The binder, an antibody Fv, covers a surface of the OCT domain of the GTPase Obg from Pediococcus pentosaceus that is built from strands, loops and a stretch of helix. Nonpolar and acidic side chains lie close together there. All structures and outcomes described here are computed by a model and have not been verified by measurement.

Target sequence: YEFSSEKDFTIENIDDVWVIEGEKIEKLFKMTDTTHDESLLRFARQMRGMGIDDELRRLGARNGDSVQILDFVFEFVE

Starting design: VH: EVKLVESGGGLVQPGGSLTLSCATSGFTSSPIIDYWVRQTPEKRLEWVAYIMRHKSYKYYSDAVKGRFTISRDNAKNTLFLQMSRLKSEDTAVYYCARLDSKLKIYWGQGTSVTVSS VL: DVVMTQTPLSLPVSLGDQASISCRSSQSLEGLFGRSRLHWYLQKPGQSPKLLIYKVDQRASGVPDRFSGSGSGTDFTLKISRVEAEDLGVYFCSQTLVFNRATFGGGTKLEIK

Predicted structure:
């Protein structure tokens, strides 16, 4: 059995916003989207498990920076 | 100086159409989200629609979905709300608002829409 | 979506009284996204809503120190230590835990007895 190498995510800074894209992260967001009150905490834990926080820090993100995934916008906190 | 100025409100009959405009100027930080928010005669605030600057994702409240269209002309720094099949419950003061990349929200002054026979 | 419940809906006061307004959210506004994103707005008659307190307890520029905010989790309070005539209007709490999913409380009208 061979698993496909999937790009987990990419991060670009576009107009002072950290825009995150990727097939895996977008599927994850859609699964957690909006139907349950606790879904935001679960989504945040999964993003951290994928290394998104670490990559944002490596790229120079700081407290208060804006982050976008699809239509989801939140504040980055170190 | 940051400005958001709504226009295009007025009196319209049920079933009618109206287009609101919001002129934006003076922003030094990039926009992230542009919104239309309405305030009912009972003073309740309701998000109506929003459009994202990046990828132009759009959202509509259930109350207006299929009847209203949000759009933006970046060259003219103008946000629009096209309203059709208007109902009496659409009567409100309509505000445009903007979230900038510093995560600050700015509000316009509002334009009044009255749907009455 | 996060439901914001304000109490009371109407708060009659005499000038000089202390006033207290409660806001409760349907889920915790604390989390991995940082400090609670609970805000208070004042809307005076004929005006748009204006930011009063942001992130629970931070006064916006030009807001007098008789306004204070407190709370955590799901329970938040706005206090006015001595109500003045200019403080009359409708107060809204709002959450921006996720900015494109922001919601508002139903409003509290502060008015003279």
């Amino acid at each position: 059995y061979e698993f496909s190498s999937e790009k987990d995510f990419t991060i670009e800074n576009i107009d002072d916003v950290w825009v995150i894209e990727g097939e895996k992260i977008e599927k994850l967001f859609k699964m957690t989207d909006t139907t349950h009150d606790e879904s935001l905490l679960r989504f945040a834990r999964q993003m951290r498990g994928m290394g998104i926080d670490d990559e944002l820090r490596r790229l120079g993100a700081r407290n208060g920076d804006s982050v976008q995934i699809l239509d989801f916008v939140f504040e980055f906190v170190e | 100086e940051v400005k958001l100025v709504e226009s295009g409100g007025g009196l319209v009959q049920p079933g009618g159409s109206l287009t609101l405009s919001c002129a934006t100027s003076g922003f030094t930080s990039s926009p992230i989200i542009d919104y239309w928010v309405r305030q009912t005669p009972e003073k309740r605030l309701e998000w109506v629609a929003y459009i994202m600057r990046h990828k132009s994702y759009k959202y509509y409240s259930d109350a207006v979905k299929g009847r209203f269209t949000i759009s933006r002309d970046n060259a003219k720094n103008t946000l629009f709300l096209q309203m059709s099949r208007l109902k009496s419950e659409d009567t409100a003061v309509y505000y445009c608002a903007r979230l900038d990349s510093k995560l600050k929200i700015y509000w316009g002054q509002g334009t009044s829409v009255t749907v009455s026979s | 979506d996060v439901v914001m419940t304000q109490t009371p809906l109407s708060l009659p006061v005499s000038l000089g009284d202390q006033a207290s307004i409660s806001c409760r959210s349907s889920q915790s506004l604390e989390g991995l996204f940082g400090r609670s994103r609970l805000h208070w707005y004042l809307q005076k008659p004929g005006q748009s809503p204006k930011l009063l307190i942001y992130k629970v307890d931070q006064r916006a520029s030009g807001v007098p120190d008789r306004f204070s905010g407190s709370g955590s989790g799901t329970d938040f309070t706005l206090k006015i230590s001595r109500v003045e005539a200019e403080d009359l209007g409708v107060y809204f709490c709002s959450q921006t835990l996720v900015f494109n999913r922001a919601t508002f409380g139903g409003g509290t009208k502060l008015e003279i007895k």

Binder residues are marked HC (heavy chain) or LC (light chain), and unmarked residues belong to the target. Numbering runs sequentially along each chain and follows no antibody scheme. Each variant is made from the best design so far and compared with it.

Carrying HC Ile32Lys, the binder is predicted to attach to the target far less firmly. The original isoleucine, in CDR-H1, rests against Val17 and Val73 on the target's strands. With lysine, the model finds no reliable placement for the binder, so there are no new contacts to inspect. A plausible cause is the cost of burying a charge against valines. The starting design stays.

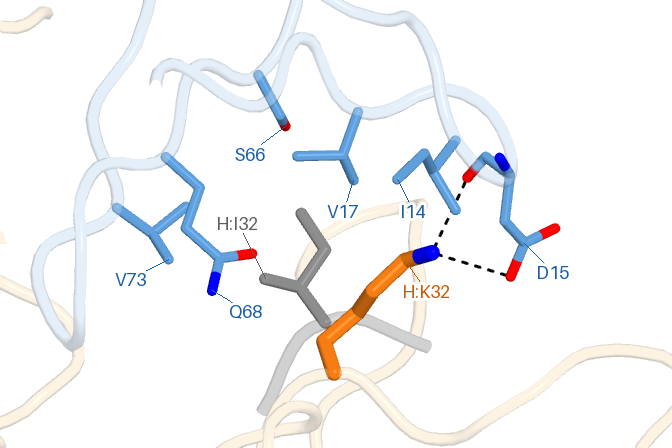
HC Ile32Lys near Val17, Ser66 and Val73, with the old side chain in gray, the new one in orange and target residues in blue. Only one of the repeated predictions is pictured each time, with dashes for its possible hydrogen bonds; only those that persist from model to model count as bonds in the text.

The thing to know about HC Tyr50Phe/LC Leu32Thr is that it leaves the predicted interaction about where it was. Without its hydroxyl, HC position 50 in CDR-H2 loses a hydrogen bond to Asp71 and only grazes that residue. In CDR-L1, threonine meets Leu41 of the helix where leucine met Ala44, and LC Val98 picks up Phe74. The changes may be individually minor or may cancel, and neither edit is kept.

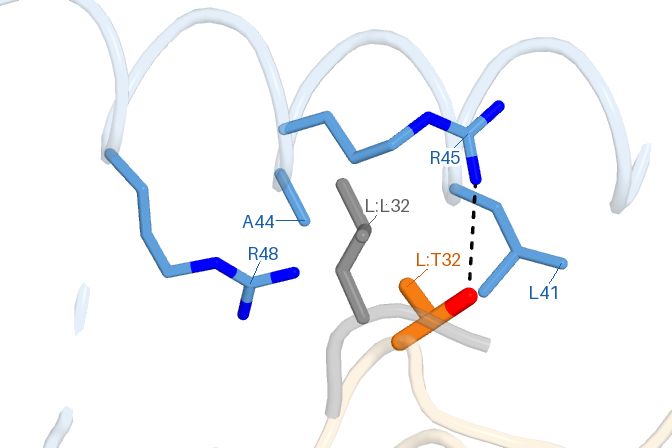
LC Leu32Thr beside target residues Leu41 and Ala44.

For this binder, HC Ser101Arg is roughly binding-neutral in the model. The CDR-H3 serine touches Asp16 and hydrogen-bonds through its backbone to Ser66. Arginine retains that bond and lies along Asp15 and Val17 instead, while HC His54 loses touch with Ile14. No salt bridge forms despite the nearby aspartates, which may be why the added charge brings nothing. Serine stays.

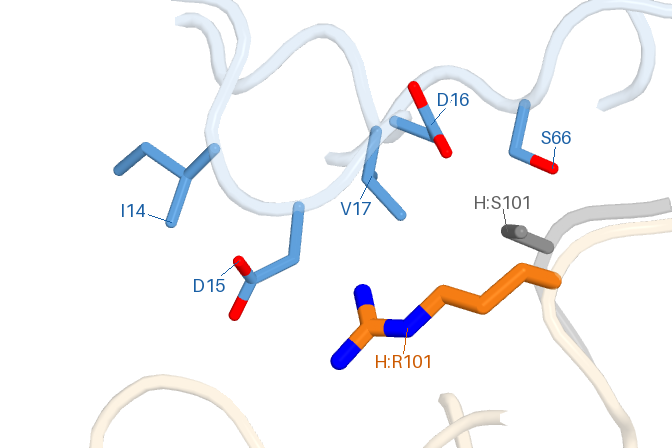
HC Ser101Arg with Asp15, Asp16, Val17 and Ser66.

With HC Tyr57Ile in place, the binder appears to match the best design so far in predicted binding. The CDR-H2 tyrosine covers the loop residues Leu70 and Asp71, whereas isoleucine reaches only Leu70. Elsewhere, HC His54 gives up Ile14 and gains a hydrogen bond to Glu21, and LC Leu32 meets Leu41. An aromatic ring seems dispensable here, but the edit offers no advantage and is dropped.

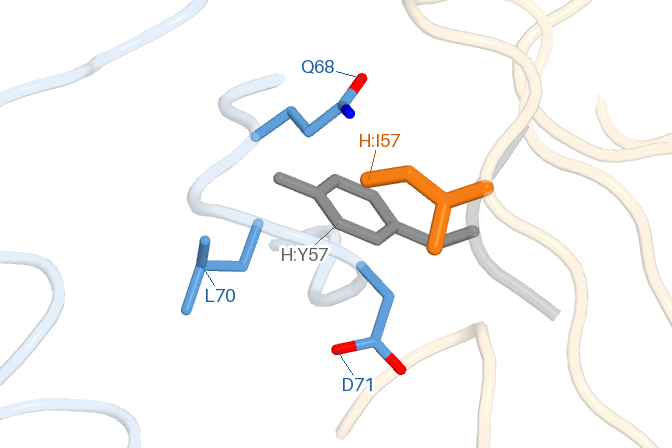
HC Tyr57Ile next to Leu70 and Asp71.

Under HC His54Ile/LC Lys55Asp, predicted binding to the target is better. HC His54, in CDR-H2, sits on Ile14 and Val19 and makes a backbone hydrogen bond to Gln68. Isoleucine preserves all of this and adds Val17, as suits a branched hydrocarbon on a nonpolar patch. HC Arg53 also gains a salt bridge to Asp15. In CDR-L2, LC position 55 loses its salt bridge to Glu75, and the aspartate finds no lasting partner. The fuller nonpolar contact is an attractive explanation, but the edits are not tested apart. Both are carried forward.

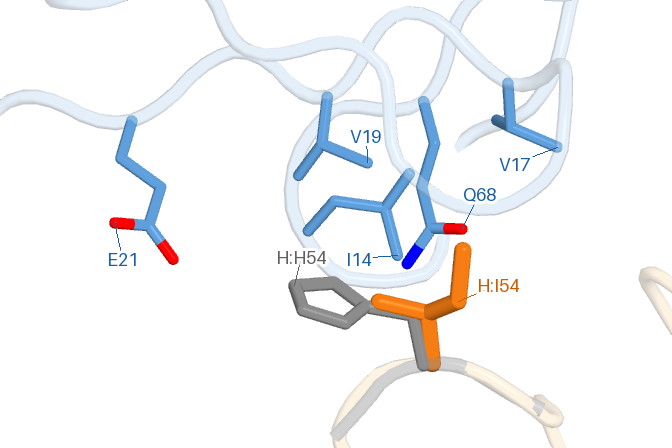
HC His54Ile among Ile14, Val17, Val19 and Gln68.

Carrying LC Phe99Asn, the binder is expected to attach more firmly. The CDR-L3 phenylalanine lies against Val73 and Phe74, with a backbone-to-backbone hydrogen bond to Val73. Asparagine trades these for a hydrogen bond to Thr34, in a loop.

The heavy chain's contacts shift too. HC Ile54 settles against Gln68, HC Lys55 comes to lie against Glu21, and HC Tyr59 replaces HC Tyr50 as a hydrogen-bond partner of Asp71. HC Ile33 leaves Val73, and HC Leu103 leaves Ser66. The gain may therefore reflect a reseating of the binder as much as the new bond. This variant becomes the best design so far.

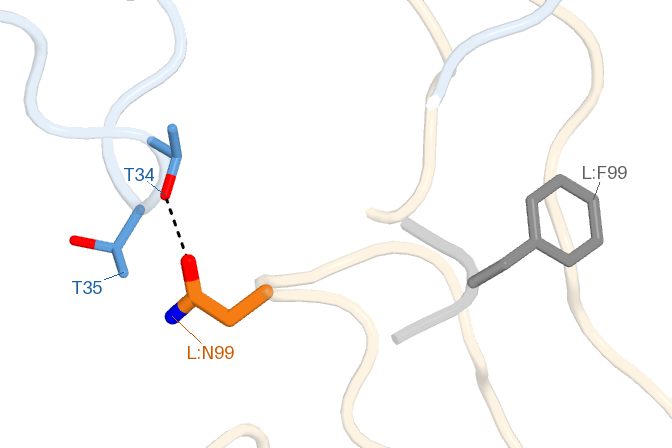
LC Phe99Asn near Thr34 and Thr35, with the old binder superimposed on the new pose.

The thing to know about HC Ile54Glu is that it greatly weakens the predicted interaction. Isoleucine at this stage contacts Ile14, Val17, Val19 and Gln68. Glutamate holds on to Ile14 and Val19 only, loses the backbone bond to Gln68, and brings its negative charge close to Asp15. Poorer nonpolar cover and charge repulsion probably both contribute. The edit is discarded.

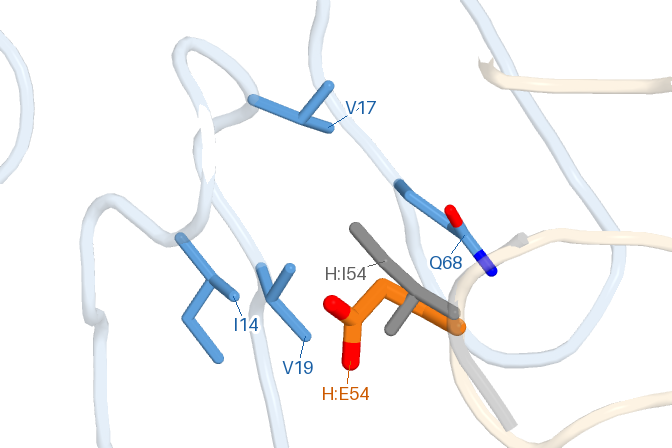
HC Ile54Glu with Ile14, Val17, Val19 and Gln68.

For this binder, HC Ile54Lys strongly hinders predicted binding. Of the isoleucine's partners, lysine retains just Ile14, and it forms no salt bridge with nearby acids. Since both charges fare badly, repulsion from Asp15 is unlikely to be the whole story for glutamate. The patch seems to need an uncharged side chain that fits it, and isoleucine stays.

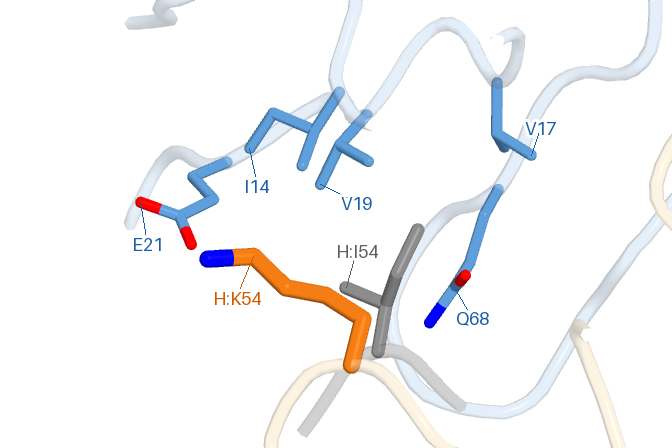
HC Ile54Lys with Ile14, Val17, Val19, Glu21 and Gln68.

With HC Lys55Asn in place, the binder appears to underperform the best design so far in the model. This CDR-H2 lysine lies against Glu21 and forms a salt bridge with it. The shorter, neutral asparagine hydrogen-bonds to the backbone of Leu70 instead. HC Ile54 loses its hold on Gln68 and HC Tyr57 leaves Asp71. New contacts from HC Tyr50 to Asp71 and LC Val98 to Thr34 apparently do not compensate. The salt bridge may help position the whole loop, and lysine is retained.

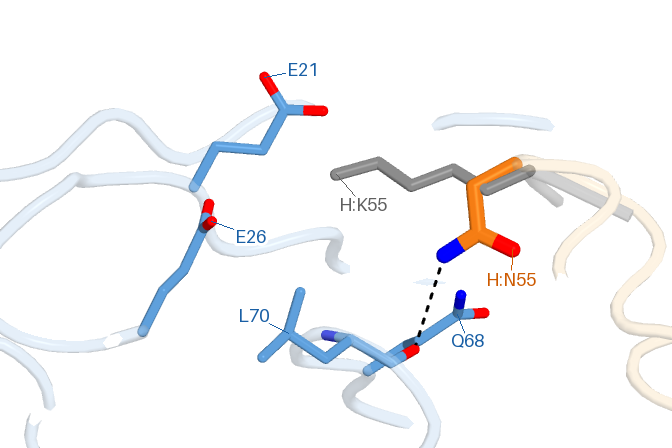
HC Lys55Asn near Glu21, Gln68 and Leu70.

Under HC Ile54His/LC Asn100Arg, predicted binding is worse. The restored histidine touches Ile14 and Val19 and hydrogen-bonds to Glu21, but gives up Val17 and Gln68. In CDR-L3, arginine replaces the asparagine's hydrogen bond to the Asp71 backbone with a salt bridge to its side chain, and also reaches Phe29. Around Asp71, HC Tyr50 gains contact, while HC Tyr57 loses its contact and HC Tyr59 its hydrogen bond. The result fits a preference for isoleucine at HC position 54, although either edit could be responsible. Neither is kept.

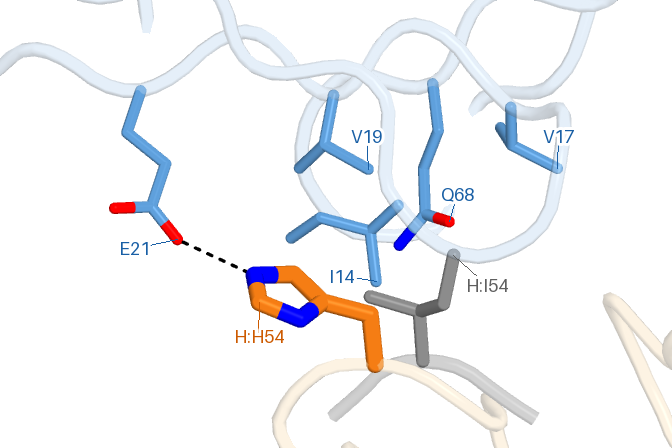
HC Ile54His with Ile14, Val17, Val19, Glu21 and Gln68.

Carrying HC Ser101Tyr, the binder is predicted to attach less firmly. The serine's only steady contact is now its backbone bond to Ser66. Tyrosine keeps this and adds contact with Asp16, so the contacts do not explain the decline. Size alone is a doubtful cause, as arginine is tolerated here in the starting design. Serine stays.

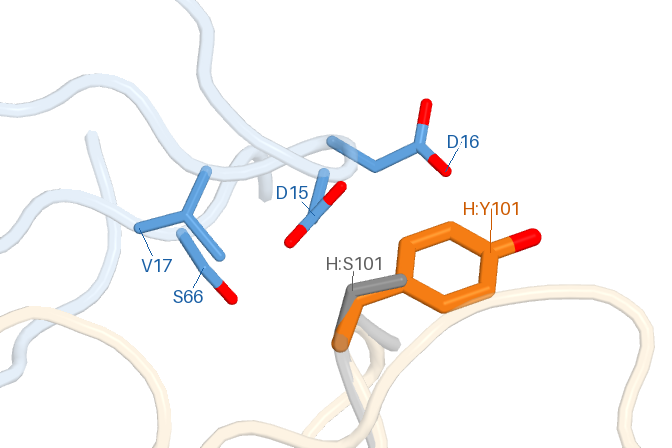
HC Ser101Tyr beside Asp15, Asp16, Val17 and Ser66.

The thing to know about HC Arg53Val/LC Gly34Asn is that it leaves the modelled interaction essentially unchanged. Valine in CDR-H2 forfeits the arginine's salt bridge to Asp15 and makes no stable contact. In CDR-L1, where glycine only brushes Glu75 and Val77, asparagine hydrogen-bonds to the backbone of Val73 and Glu75 and leans on Phe74. However, its neighbours LC Phe33 and LC Arg35 lose their backbone bonds to Glu75, and LC Gln27 no longer rests on Thr35, though LC Leu32 gains Asp37. Gains and losses may balance, and the pair is dropped.

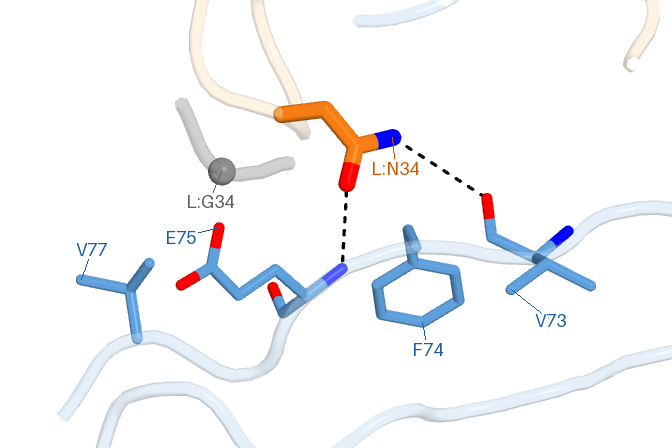
LC Gly34Asn alongside Val73, Phe74, Glu75 and Val77.

For this binder, HC Leu103Phe helps predicted binding. The CDR-H3 leucine touches only Glu75, whereas phenylalanine spreads over Ser66, Val73, Phe74 and Glu75. A broad, flat ring probably covers these strands more completely, enough to outweigh HC Ile32 slipping off Val17 and HC Lys55 sitting less snugly against Glu21. The edit is carried forward.

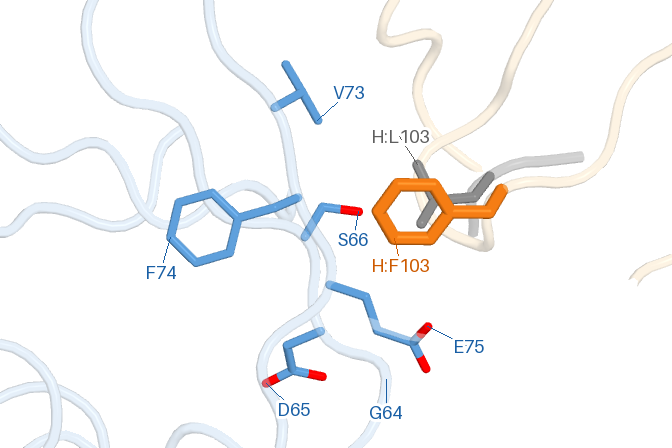
HC Leu103Phe against Ser66, Val73, Phe74 and Glu75.

With HC Ile32Leu/LC Asp57Ser/LC Thr96Asp in place, the binder appears to outbind the best design so far, as modelled. HC Ile32 has been left touching only Val73. Leucine, equally nonpolar but branched farther from the backbone, reaches Val17 and Ser66 as well. LC positions 57 (CDR-L2) and 96 (CDR-L3) have no persistent target contact before or after. Elsewhere, LC Leu32 gains Ala44, HC Phe103 leaves Val73, and LC Phe33 and LC Arg35 lose their backbone bonds to Glu75. The new leucine is the most visible change, but indirect effects of the other edits cannot be excluded. All three are kept.

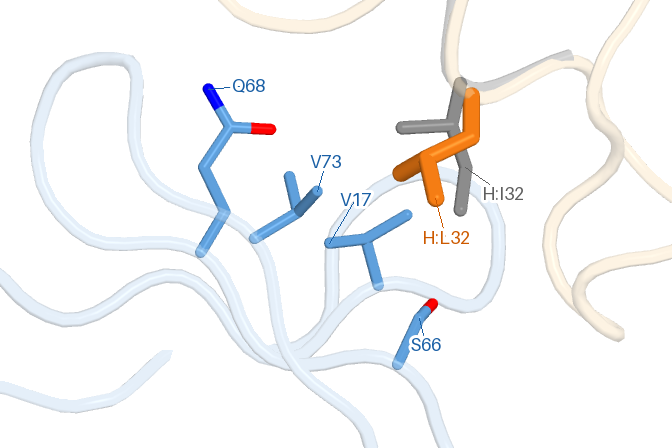
HC Ile32Leu with Val17, Ser66 and Val73.

Under HC Lys55Gly/LC Leu32Pro/LC Val56Ala, predicted binding is far worse. Glycine removes the salt bridge to Glu21 and leaves nothing steady in its place. LC Leu32 lies along Leu40, Leu41 and Ala44 of the helix, while proline, which constrains the backbone, contacts Phe72 and Phe74 instead. LC Phe33 also leaves Ala44, gaining Asp53 and Phe76, and the hydrogen bond from LC Gln27 moves from Thr35 to Thr34. LC position 56, in CDR-L2, has no stable contact either way. The lost salt bridge and the rearranged CDR-L1 are both plausible causes and cannot be separated. The variant is discarded.

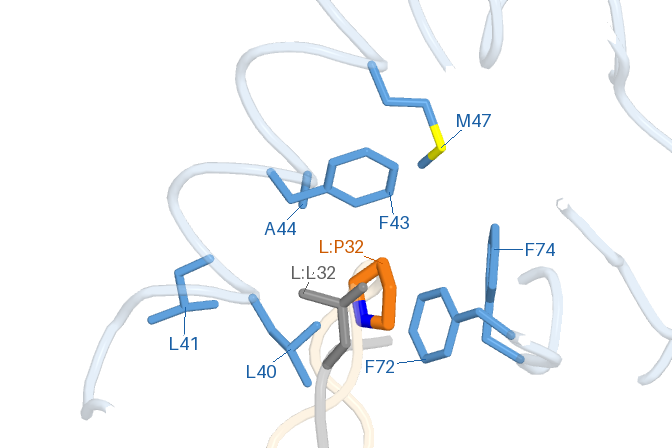
LC Leu32Pro near Leu40, Leu41, Ala44, Phe72 and Phe74.

The best design overall carries HC Ile32Leu/His54Ile/Leu103Phe and LC Lys55Asp/Asp57Ser/Thr96Asp/Phe99Asn. It is predicted to bind far better than the starting design, and its interface is modelled with confidence.

Final design: VH: EVKLVESGGGLVQPGGSLTLSCATSGFTSSPLIDYWVRQTPEKRLEWVAYIMRIKSYKYYSDAVKGRFTISRDNAKNTLFLQMSRLKSEDTAVYYCARLDSKFKIYWGQGTSVTVSS VL: DVVMTQTPLSLPVSLGDQASISCRSSQSLEGLFGRSRLHWYLQKPGQSPKLLIYDVSQRASGVPDRFSGSGSGTDFTLKISRVEAEDLGVYFCSQDLVNNRATFGGGTKLEIK

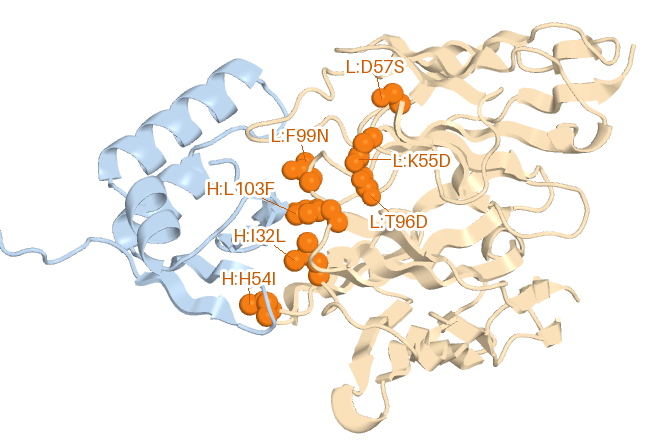
The final complex, with the target in pale blue, the binder in pale orange and side chains that differ from the start as orange spheres.

The predictions favor nonpolar cover of the target's strands: isoleucine at HC 54 over Ile14, Val17 and Val19, an aliphatic residue such as leucine at HC 32 between Val17 and Val73, and phenylalanine at HC 103 over Ser66, Phe74 and Glu75. Around this core, they favor lysine at HC 55 to pair with Glu21 and asparagine at LC 99 to reach Thr34. LC Leu32 and LC Phe33 cover the helix, and HC Tyr57, HC Tyr59 and LC Asn100 gather around Asp71, though the variants say less about what these positions require.

The predictions argue against either charge at HC 54, lysine at HC 32, tyrosine at HC 101 and removal of the lysine at HC 55. Proline at LC 32 is suspect, but appears only alongside other edits. Although the surface is acidic, no variant that adds a positive side chain improves predicted binding, so the model favors fitting the nonpolar patches closely and keeping charges at their edges.